# Designing a minibinder against a Bacteroidota phosphohistidine phosphatase

The starting design was a 63-residue minibinder with three helices, set against a phosphohistidine phosphatase from Bacteroidota. All structures and binding effects described here were computed, so they are plausible estimates and not measurements.

Target sequence: MKRIIFMRHGKAEAHNTGLPDYERSLTAKGKSLSHLMAGKLKEKINNPGLLISSPAFRALETALIFALEYDIKPESILLRSDLYFRFNEKTMLQILKSDAMHTDSVVFFGHDPSFTNLANYLSREIVGDVPKSGIVCLSFDIKQWDEAVKGSGIPELIFVP

Starting binder sequence: MEKFMKRYEKRLSRFLERFKEEYGLSDSEPEHLFEAMVKAKKEMYDYFKENDPEIFEELFKPI

Co-folded model of the target and the binder:
Amino acid sequence: MKRIIFMRHGKAEAHNTGLPDYERSLTAKGKSLSHLMAGKLKEKINNPGLLISSPAFRALETALIFALEYDIKPESILLRSDLYFRFNEKTMLQILKSDAMHTDSVVFFGHDPSFTNLANYLSREIVGDVPKSGIVCLSFDIKQWDEAVKGSGIPELIFVP
Amino acid sequence: MEKFMKRYEKRLSRFLERFKEEYGLSDSEPEHLFEAMVKAKKEMYDYFKENDPEIFEELFKPI
Repeated sequence: MKRIIFMRHGKAEAHNTGLPDYERSLTAKGKSLSHLMAGKLKEKINNPGLLISSPAFRALETALIFALEYDIKPESILLRSDLYFRFNEKTMLQILKSDAMHTDSVVFFGHDPSFTNLANYLSREIVGDVPKSGIVCLSFDIKQWDEAVKGSGIPELIFVP
Repeated sequence: MEKFMKRYEKRLSRFLERFKEEYGLSDSEPEHLFEAMVKAKKEMYDYFKENDPEIFEELFKPI
């Protein structure tokens, strides 16, 4: 059994003069909800697997909060720029087959619309939008990551703030 | 690129330091993340400079 978990970054500070989008960090609300949602997942899933994050500050901060809740070392978080600007079923599969080759569970930290699109693409039933700080956990009765195709995932857990 | 990266690295250092202080992390734990973030930023700089000038301006505007 394999698992793909999508956690969309929490609420970020609004655009300010001179601050690039990539460098916007979480608001206090974004931090609080990310702690809450990670805690809710921890109550259901002991071992979330490999953490892979977009390098945007807001996504990495969400991943760091998640890692803290799970007592996972921050240096184990993998950064993949694909999650920021070109995350789709093809690039997701390439990441799964390389970075996650020896693991059965992955948590992606990233952005919409890609997270909503991928969660609904993979799930056997429509799971809706993935909101900021939201979590969608899909389980797959598969042996290899390349078997994670359209409609092959079971929406095991959905947490919306 | 050198001027932009110096500004980015300074912001990245403050970002990681704030998180480290807020959550009581050891001094060594975010060091790997700093290097990984710098690598990722350079990859995006090269990609967007060649492929998408509008996004390039958004990602790499000065602070």

The binder's first helix laid Y8, L12 and F15 against target F57, while F19 and Y23 covered the helical surface formed by target E61, L64, I65 and L68. The second helix ran from target P74 past L79 to Y84 and F85, with binder M37 nestled among target P55, F57, L60 and L79. From the third helix, L59 reached target Y84.

## Y8F

Introducing Y to F at position 8 left the binder's predicted affinity about unchanged. Either ring on the first helix rested against target Y22, E23 and F57, suggesting that the hydroxyl added little. The starting design remained the current lead.

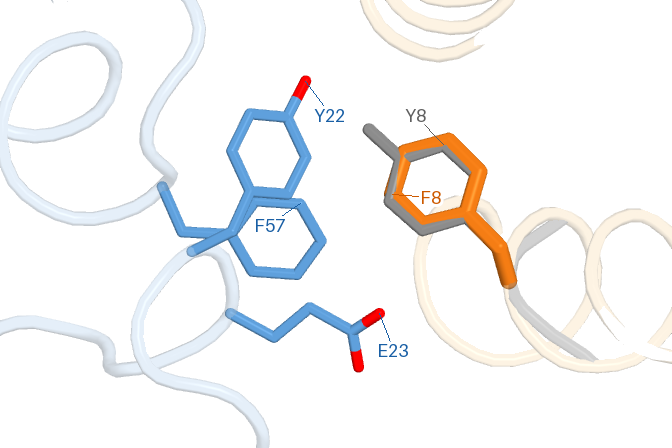
Y to F at position 8, with the old side chain gray, the new one orange, and target Y22, E23 and F57 blue. Dashes in these pictures mark polar contacts in a single prediction; the description keeps to bonds found in a majority of the models.

## Y8R, M44P, L59I and P62S

Modeling suggested that, upon Y to R at position 8, M to P at 44, L to I at 59 and P to S at 62, the binder lost much of its affinity. The candidate could not be placed reliably on the target. Proline may have disrupted the second helix, but its effect was not isolated.

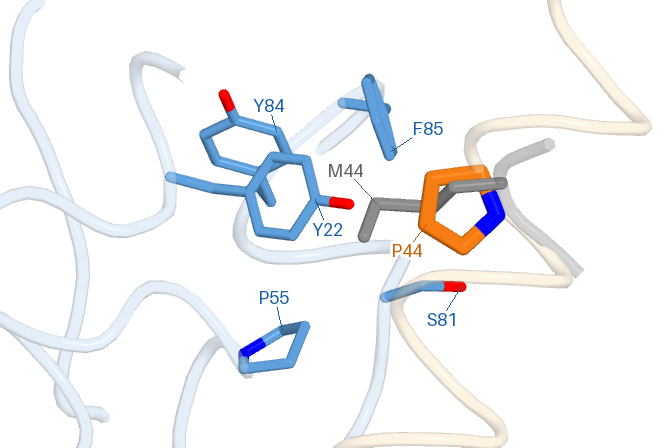
M to P at position 44, with target Y22, P55, S81, Y84 and F85.

## L12F, A40M, E58Q and L59M

In the model, L to F at position 12, A to M at 40, E to Q at 58 and L to M at 59 likely disfavored complex formation strongly. No dependable bound arrangement emerged. Larger side chains facing target F57 and P55 could have crowded the interface.

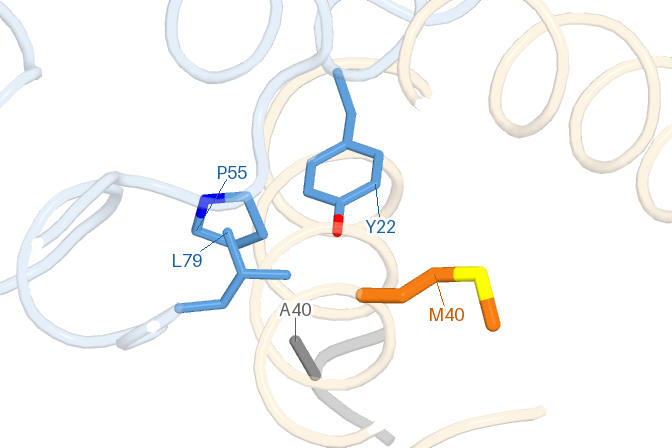
A to M at position 40, overlaid on the earlier pose, with target Y22, P55 and L79.

## F19L

Introducing F to L at position 19 greatly increased predicted affinity. Leucine kept this first-helix position against target E61 and L64, while binder Y23 gained packing on both and a hydrogen bond to target E61. The smaller side chain probably let the tyrosine settle closer. This candidate became the current lead.

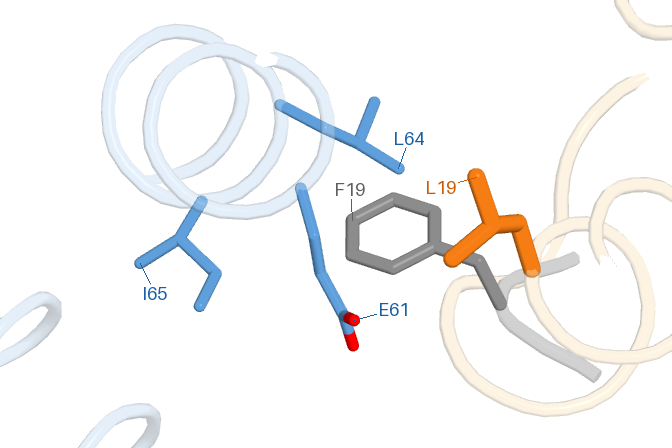
F to L at position 19, with target E61, L64 and I65.

## R11G, L33F and A40E

Modeling suggested that, upon R to G at position 11, L to F at 33 and A to E at 40, the binder retained about the same affinity. On the second helix, F33 reached target L60, P74 and I77, where leucine had only grazed L60. Binder E40 formed a salt bridge with target R80 and hydrogen bonds with S81.

Glycine, however, gave up the salt bridge to target E23, and binder Y8 slipped off target E23 and F57. Gains and losses may have canceled, and the current lead stayed.

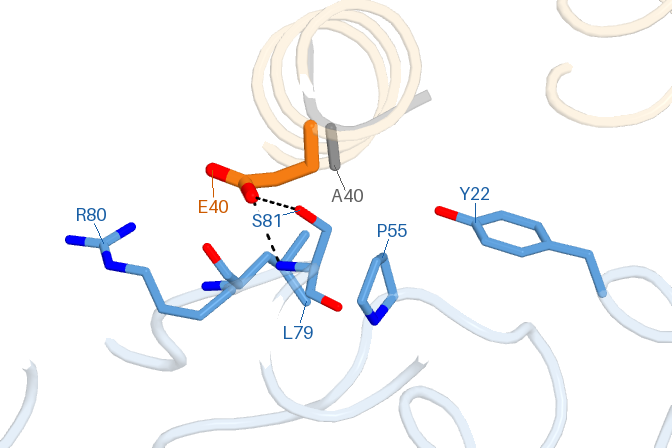
A to E at position 40, with target P55, L79, R80 and S81.

## E29Q, L33F and A40E

E to Q at position 29, L to F at 33 and A to E at 40 likely favored complex formation, according to the model. Binder F33 again covered the hydrophobic patch at target L60, P74 and I77, and E40 again engaged target R80 and S81. Binder Q29 replaced a like-charge approach to target E75 with a hydrogen bond.

Relieving that repulsion, keeping binder R11, or both could explain the difference from the previous candidate. All three replacements were carried forward.

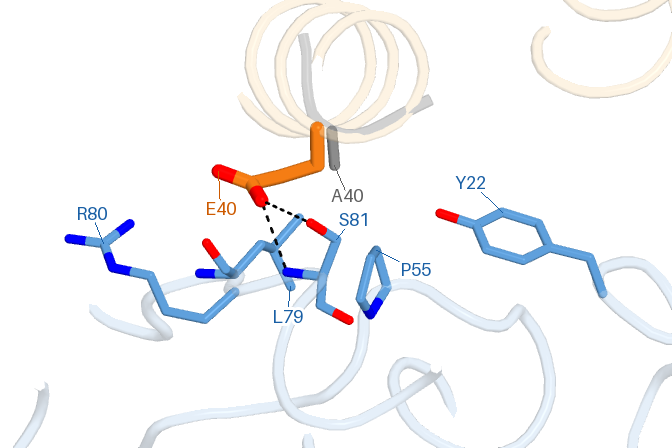
A to E at position 40, with target Y22, P55, L79, R80 and S81.

## F15A, E22L and H32D

Introducing F to A at position 15, E to L at 22 and H to D at 32 sharply decreased predicted affinity. The binder's placement became uncertain. The replacements removed a ring from target F57 and a charge partner from target K31, and put an acid where histidine had met target E75. Any of these could have contributed.

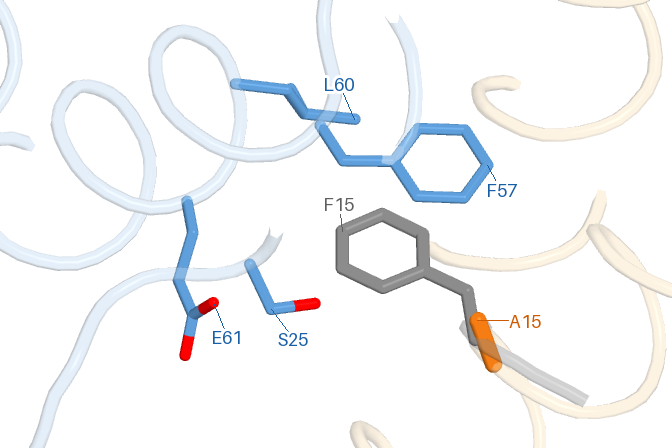
F to A at position 15, overlaid on the earlier pose, with target S25, F57, L60 and E61.

## F15W, L19W, F33V and E43L

Modeling suggested that, upon F to W at position 15, L to W at 19, F to V at 33 and E to L at 43, affinity fell steeply. Both tryptophans hydrogen-bonded to target E61, but binder R18 lost its salt bridge to that residue. Valine fell short of target P74 and I77, and binder position 43 remained peripheral. The new contacts apparently could not repay the losses.

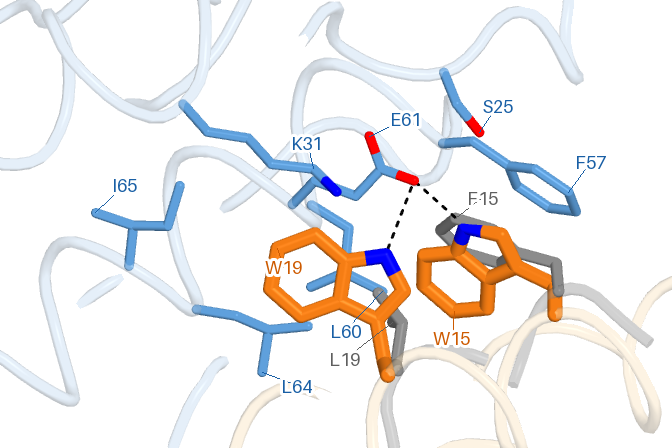
F to W at position 15 and L to W at 19, with target F57, L60, E61, L64 and I65.

## Y23W, E40H, Y47F and F48W

Y to W at position 23, E to H at 40, Y to F at 47 and F to W at 48 were predicted to disfavor complex formation strongly. The tryptophans kept most of the earlier contacts, and binder F47 shifted from target F85 to R86. Histidine bonded to the backbone of target L79 but abandoned R80 and S81, a plausible though unisolated cause.

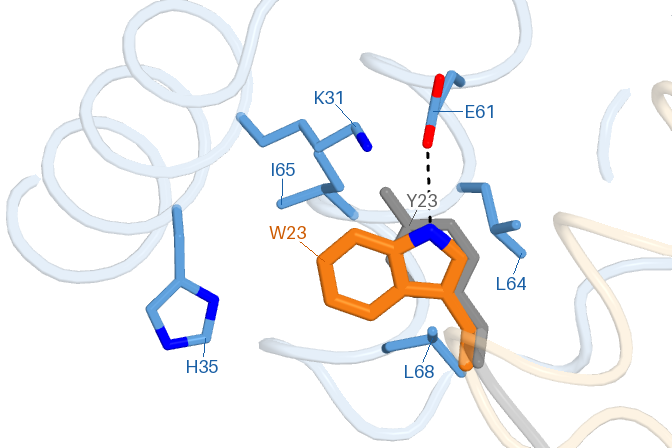
Y to W at position 23, with target K31, E61, L64, I65 and L68.

## F48L

Introducing F to L at position 48 left predicted affinity essentially unchanged. Leucine on the second helix leaned on target F85 as phenylalanine had, so this contact seemed not to require a ring. The current lead was kept.

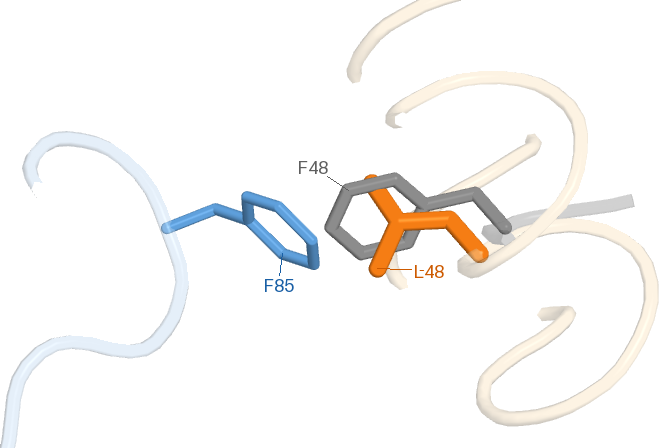
F to L at position 48, with target F85.

## Y8N, F33D and F48M

Modeling suggested that, upon Y to N at position 8, F to D at 33 and F to M at 48, the binder lost a great deal of affinity. It shifted on the target, with N8 away from target Y22 and F57, and D33 away from target L60, P74 and I77. Methionine still met target F85. Small polar groups were probably poor substitutes for rings on these largely nonpolar surfaces.

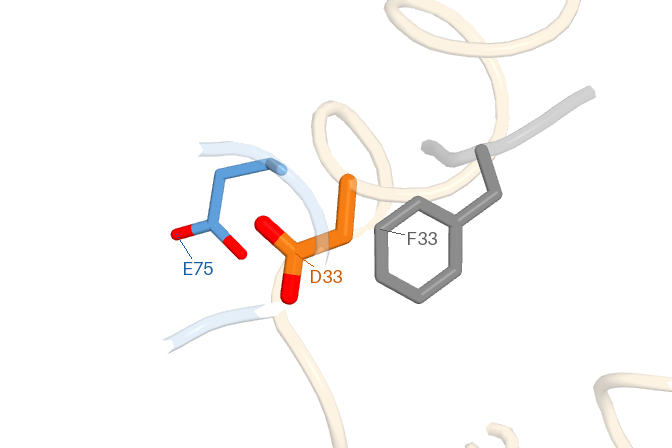
F to D at position 33, with target E75 and the old binder overlaid on the new pose.

## R11H, L25R, F33Y and A36V

In the model, R to H at position 11, L to R at 25, F to Y at 33 and A to V at 36 likely disfavored complex formation severely. The binder moved, H11 and R25 lost hold of target E23 and L64 respectively, and V36 found no lasting partner. Binder Y33 lay on target L68, perhaps because its hydroxyl suited the former hydrophobic patch poorly.

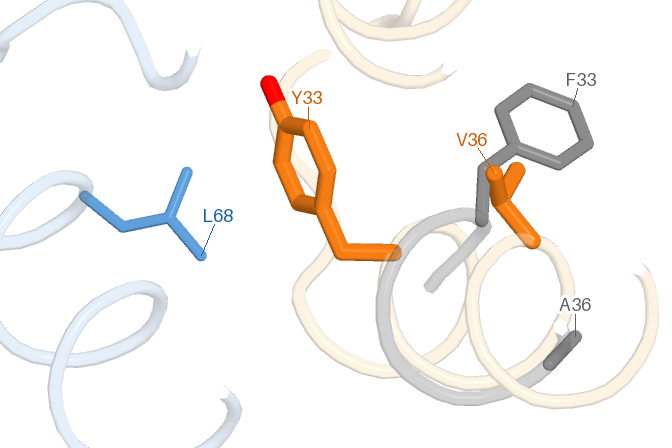
F to Y at position 33 and A to V at 36, with target L68 and the old binder overlaid on the new pose.

## E9K

Introducing E to K at position 9 made little difference to predicted affinity. Neither side chain at this first-helix site touched the target consistently, which probably explained why reversing the charge was tolerated. The replacement was not kept.

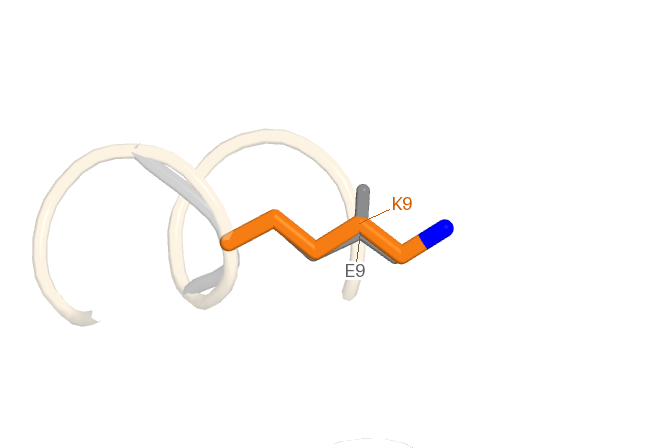
E to K at position 9, with no target residue near enough to draw.

## R11G, K41I and K61I

Modeling suggested that, upon R to G at position 11 and K to I at both 41 and 61, the binder roughly retained its affinity. Binder I41 stayed on target Y22, which gained a hydrogen bond from the backbone of binder L59, while I61 had no regular partner. Glycine again came with the loss of the target E23 salt bridge and part of binder Y8's packing, possibly offsetting a gain. The current lead stood.

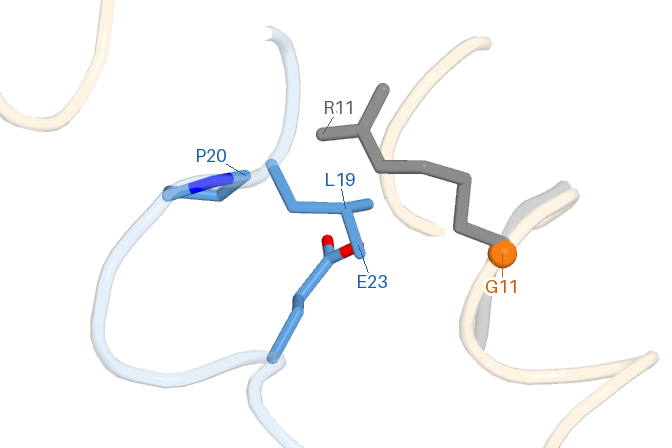
R to G at position 11, with target L19, P20 and E23.

## K41I, F48L, K61I and P62N

K to I at position 41, F to L at 48, K to I at 61 and P to N at 62 were predicted to favor complex formation. Binder I41 and L48 preserved contacts with target Y22 and F85 respectively, while I61 and N62 made no lasting ones. Target Y22 gained packing from binder F4 and a hydrogen bond from the binder's L59 backbone, this time with R11 intact.

A better fit around that tyrosine may have been responsible, though no single replacement could be credited. This candidate became the current lead.

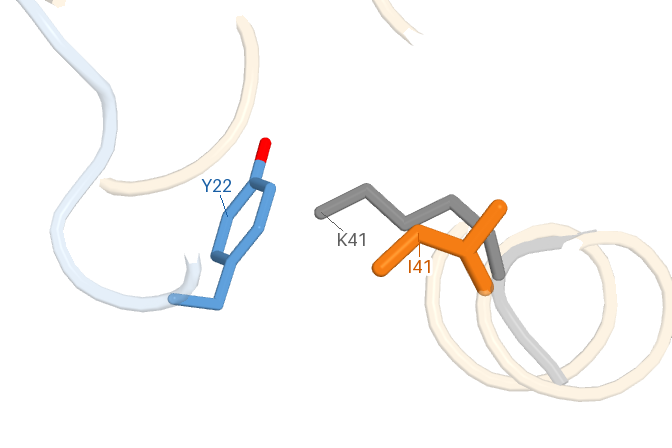
K to I at position 41, with target Y22.

## Y8D, A36P and I63T

Introducing Y to D at position 8, A to P at 36 and I to T at 63 greatly decreased predicted affinity. Aspartate hydrogen-bonded to target Y22 but surrendered the ring's packing and brought negative charge beside target E23. Threonine left target L19 and P20. Proline may have distorted the second helix, where E40 lost its salt bridge to target R80.

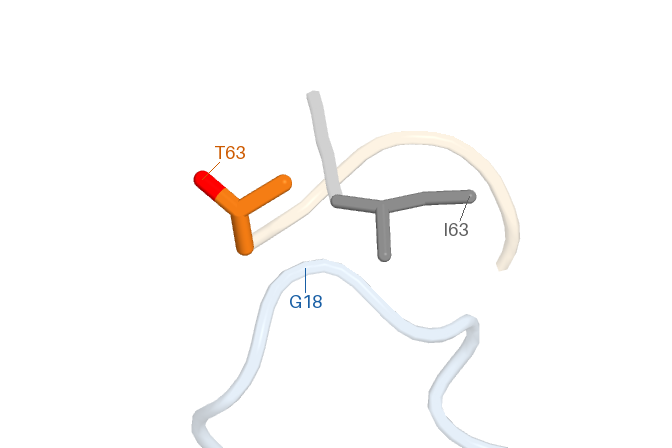
I to T at position 63, with target G18 and the old binder overlaid on the new pose.

## Y23S, Y47I and L59N

Modeling suggested that, upon Y to S at position 23, Y to I at 47 and L to N at 59, the binder lost affinity. Serine lacked tyrosine's hydrogen bond to target E61 and only brushed L64 and L68. Isoleucine kept target F85 and R86, while asparagine traded packing on target Y84 for Y22. Reduced hydrophobic coverage was a plausible cause.

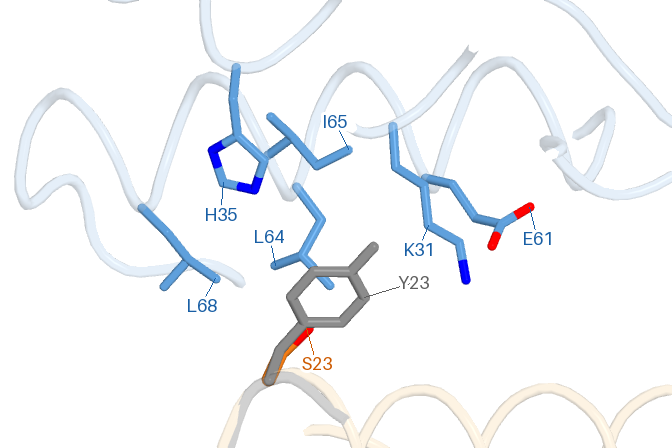
Y to S at position 23, with target E61, L64, I65 and L68.

## M44W

M to W at position 44 likely disfavored complex formation in the model. Tryptophan on the second helix kept target Y84 and F85 and added Y22, P55 and S81, while binder I63 left target L19. These contacts did not readily explain the decline, although flexible methionine may have fitted the site more easily.

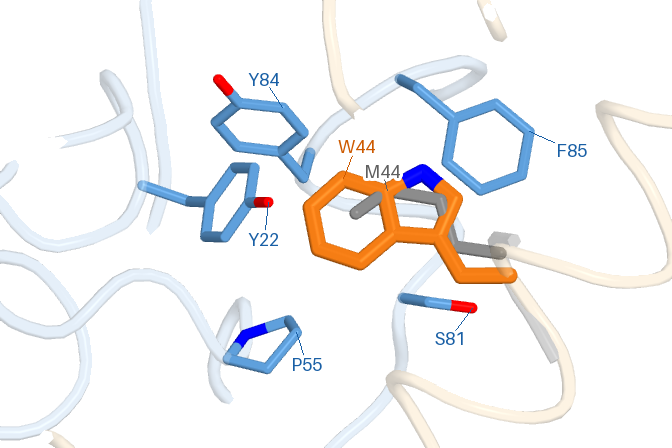
M to W at position 44, with target Y22, P55, S81, Y84 and F85.

## R11E

Introducing R to E at position 11 left predicted affinity about the same. The salt bridge to target E23 became a meeting of like charges, but binder R7, one turn away, took over the bridge and reached target P20. That apparently compensated, and the current lead was unchanged.

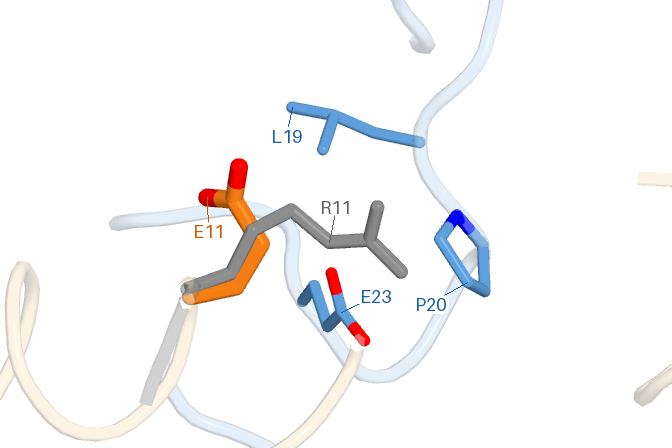
R to E at position 11, with target L19, P20 and E23.

## The resulting design

The best design had this sequence: MEKFMKRYEKRLSRFLERLKEEYGLSDSQPEHFFEAMVKEIKEMYDYLKENDPEIFEELFINI

It carried F to L at position 19, E to Q at 29, L to F at 33, A to E at 40, K to I at 41, F to L at 48, K to I at 61 and P to N at 62. Its interface was modeled with confidence, and it was predicted to bind far better than the start.

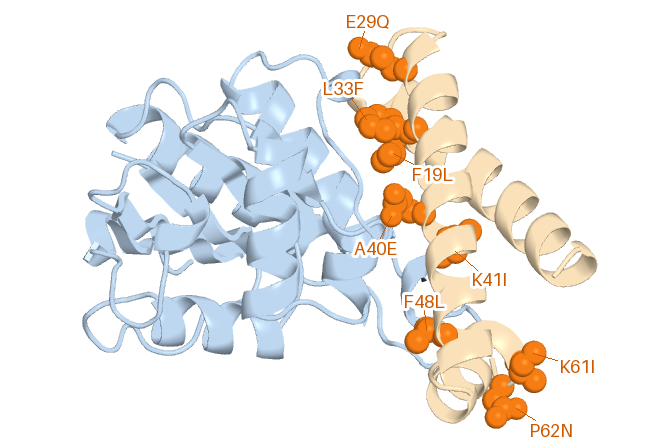
The final complex, with the target pale blue, the binder pale orange and the replaced side chains as orange spheres.

## What this target wanted from a binder

On the first helix, the predictions favored rings at positions 8 and 15 and leucine at 12 around target F57. The clearest single lesson was leucine rather than phenylalanine at 19, with binder Y23 bonding to target E61 and covering L64, I65 and L68. An arginine near target E23 appeared useful, whether from binder position 11 or 7.

On the second helix, they favored a combination of neutral glutamine at 29 beside target E75, phenylalanine at 33 on target L60, P74 and I77, and glutamate at 40 facing target R80 and S81. Binder M37 held the center, though it was never varied. Hydrophobic side chains at binder positions 41, 44, 48 and 59 covered target Y22, Y84 and F85.

The predictions disfavored tryptophan at 44, despite its wider contacts. Candidates with prolines in the second helix, or with small or charged residues replacing the rings at 8, 15, 23 or 33, also fared poorly, although those replacements always came with others.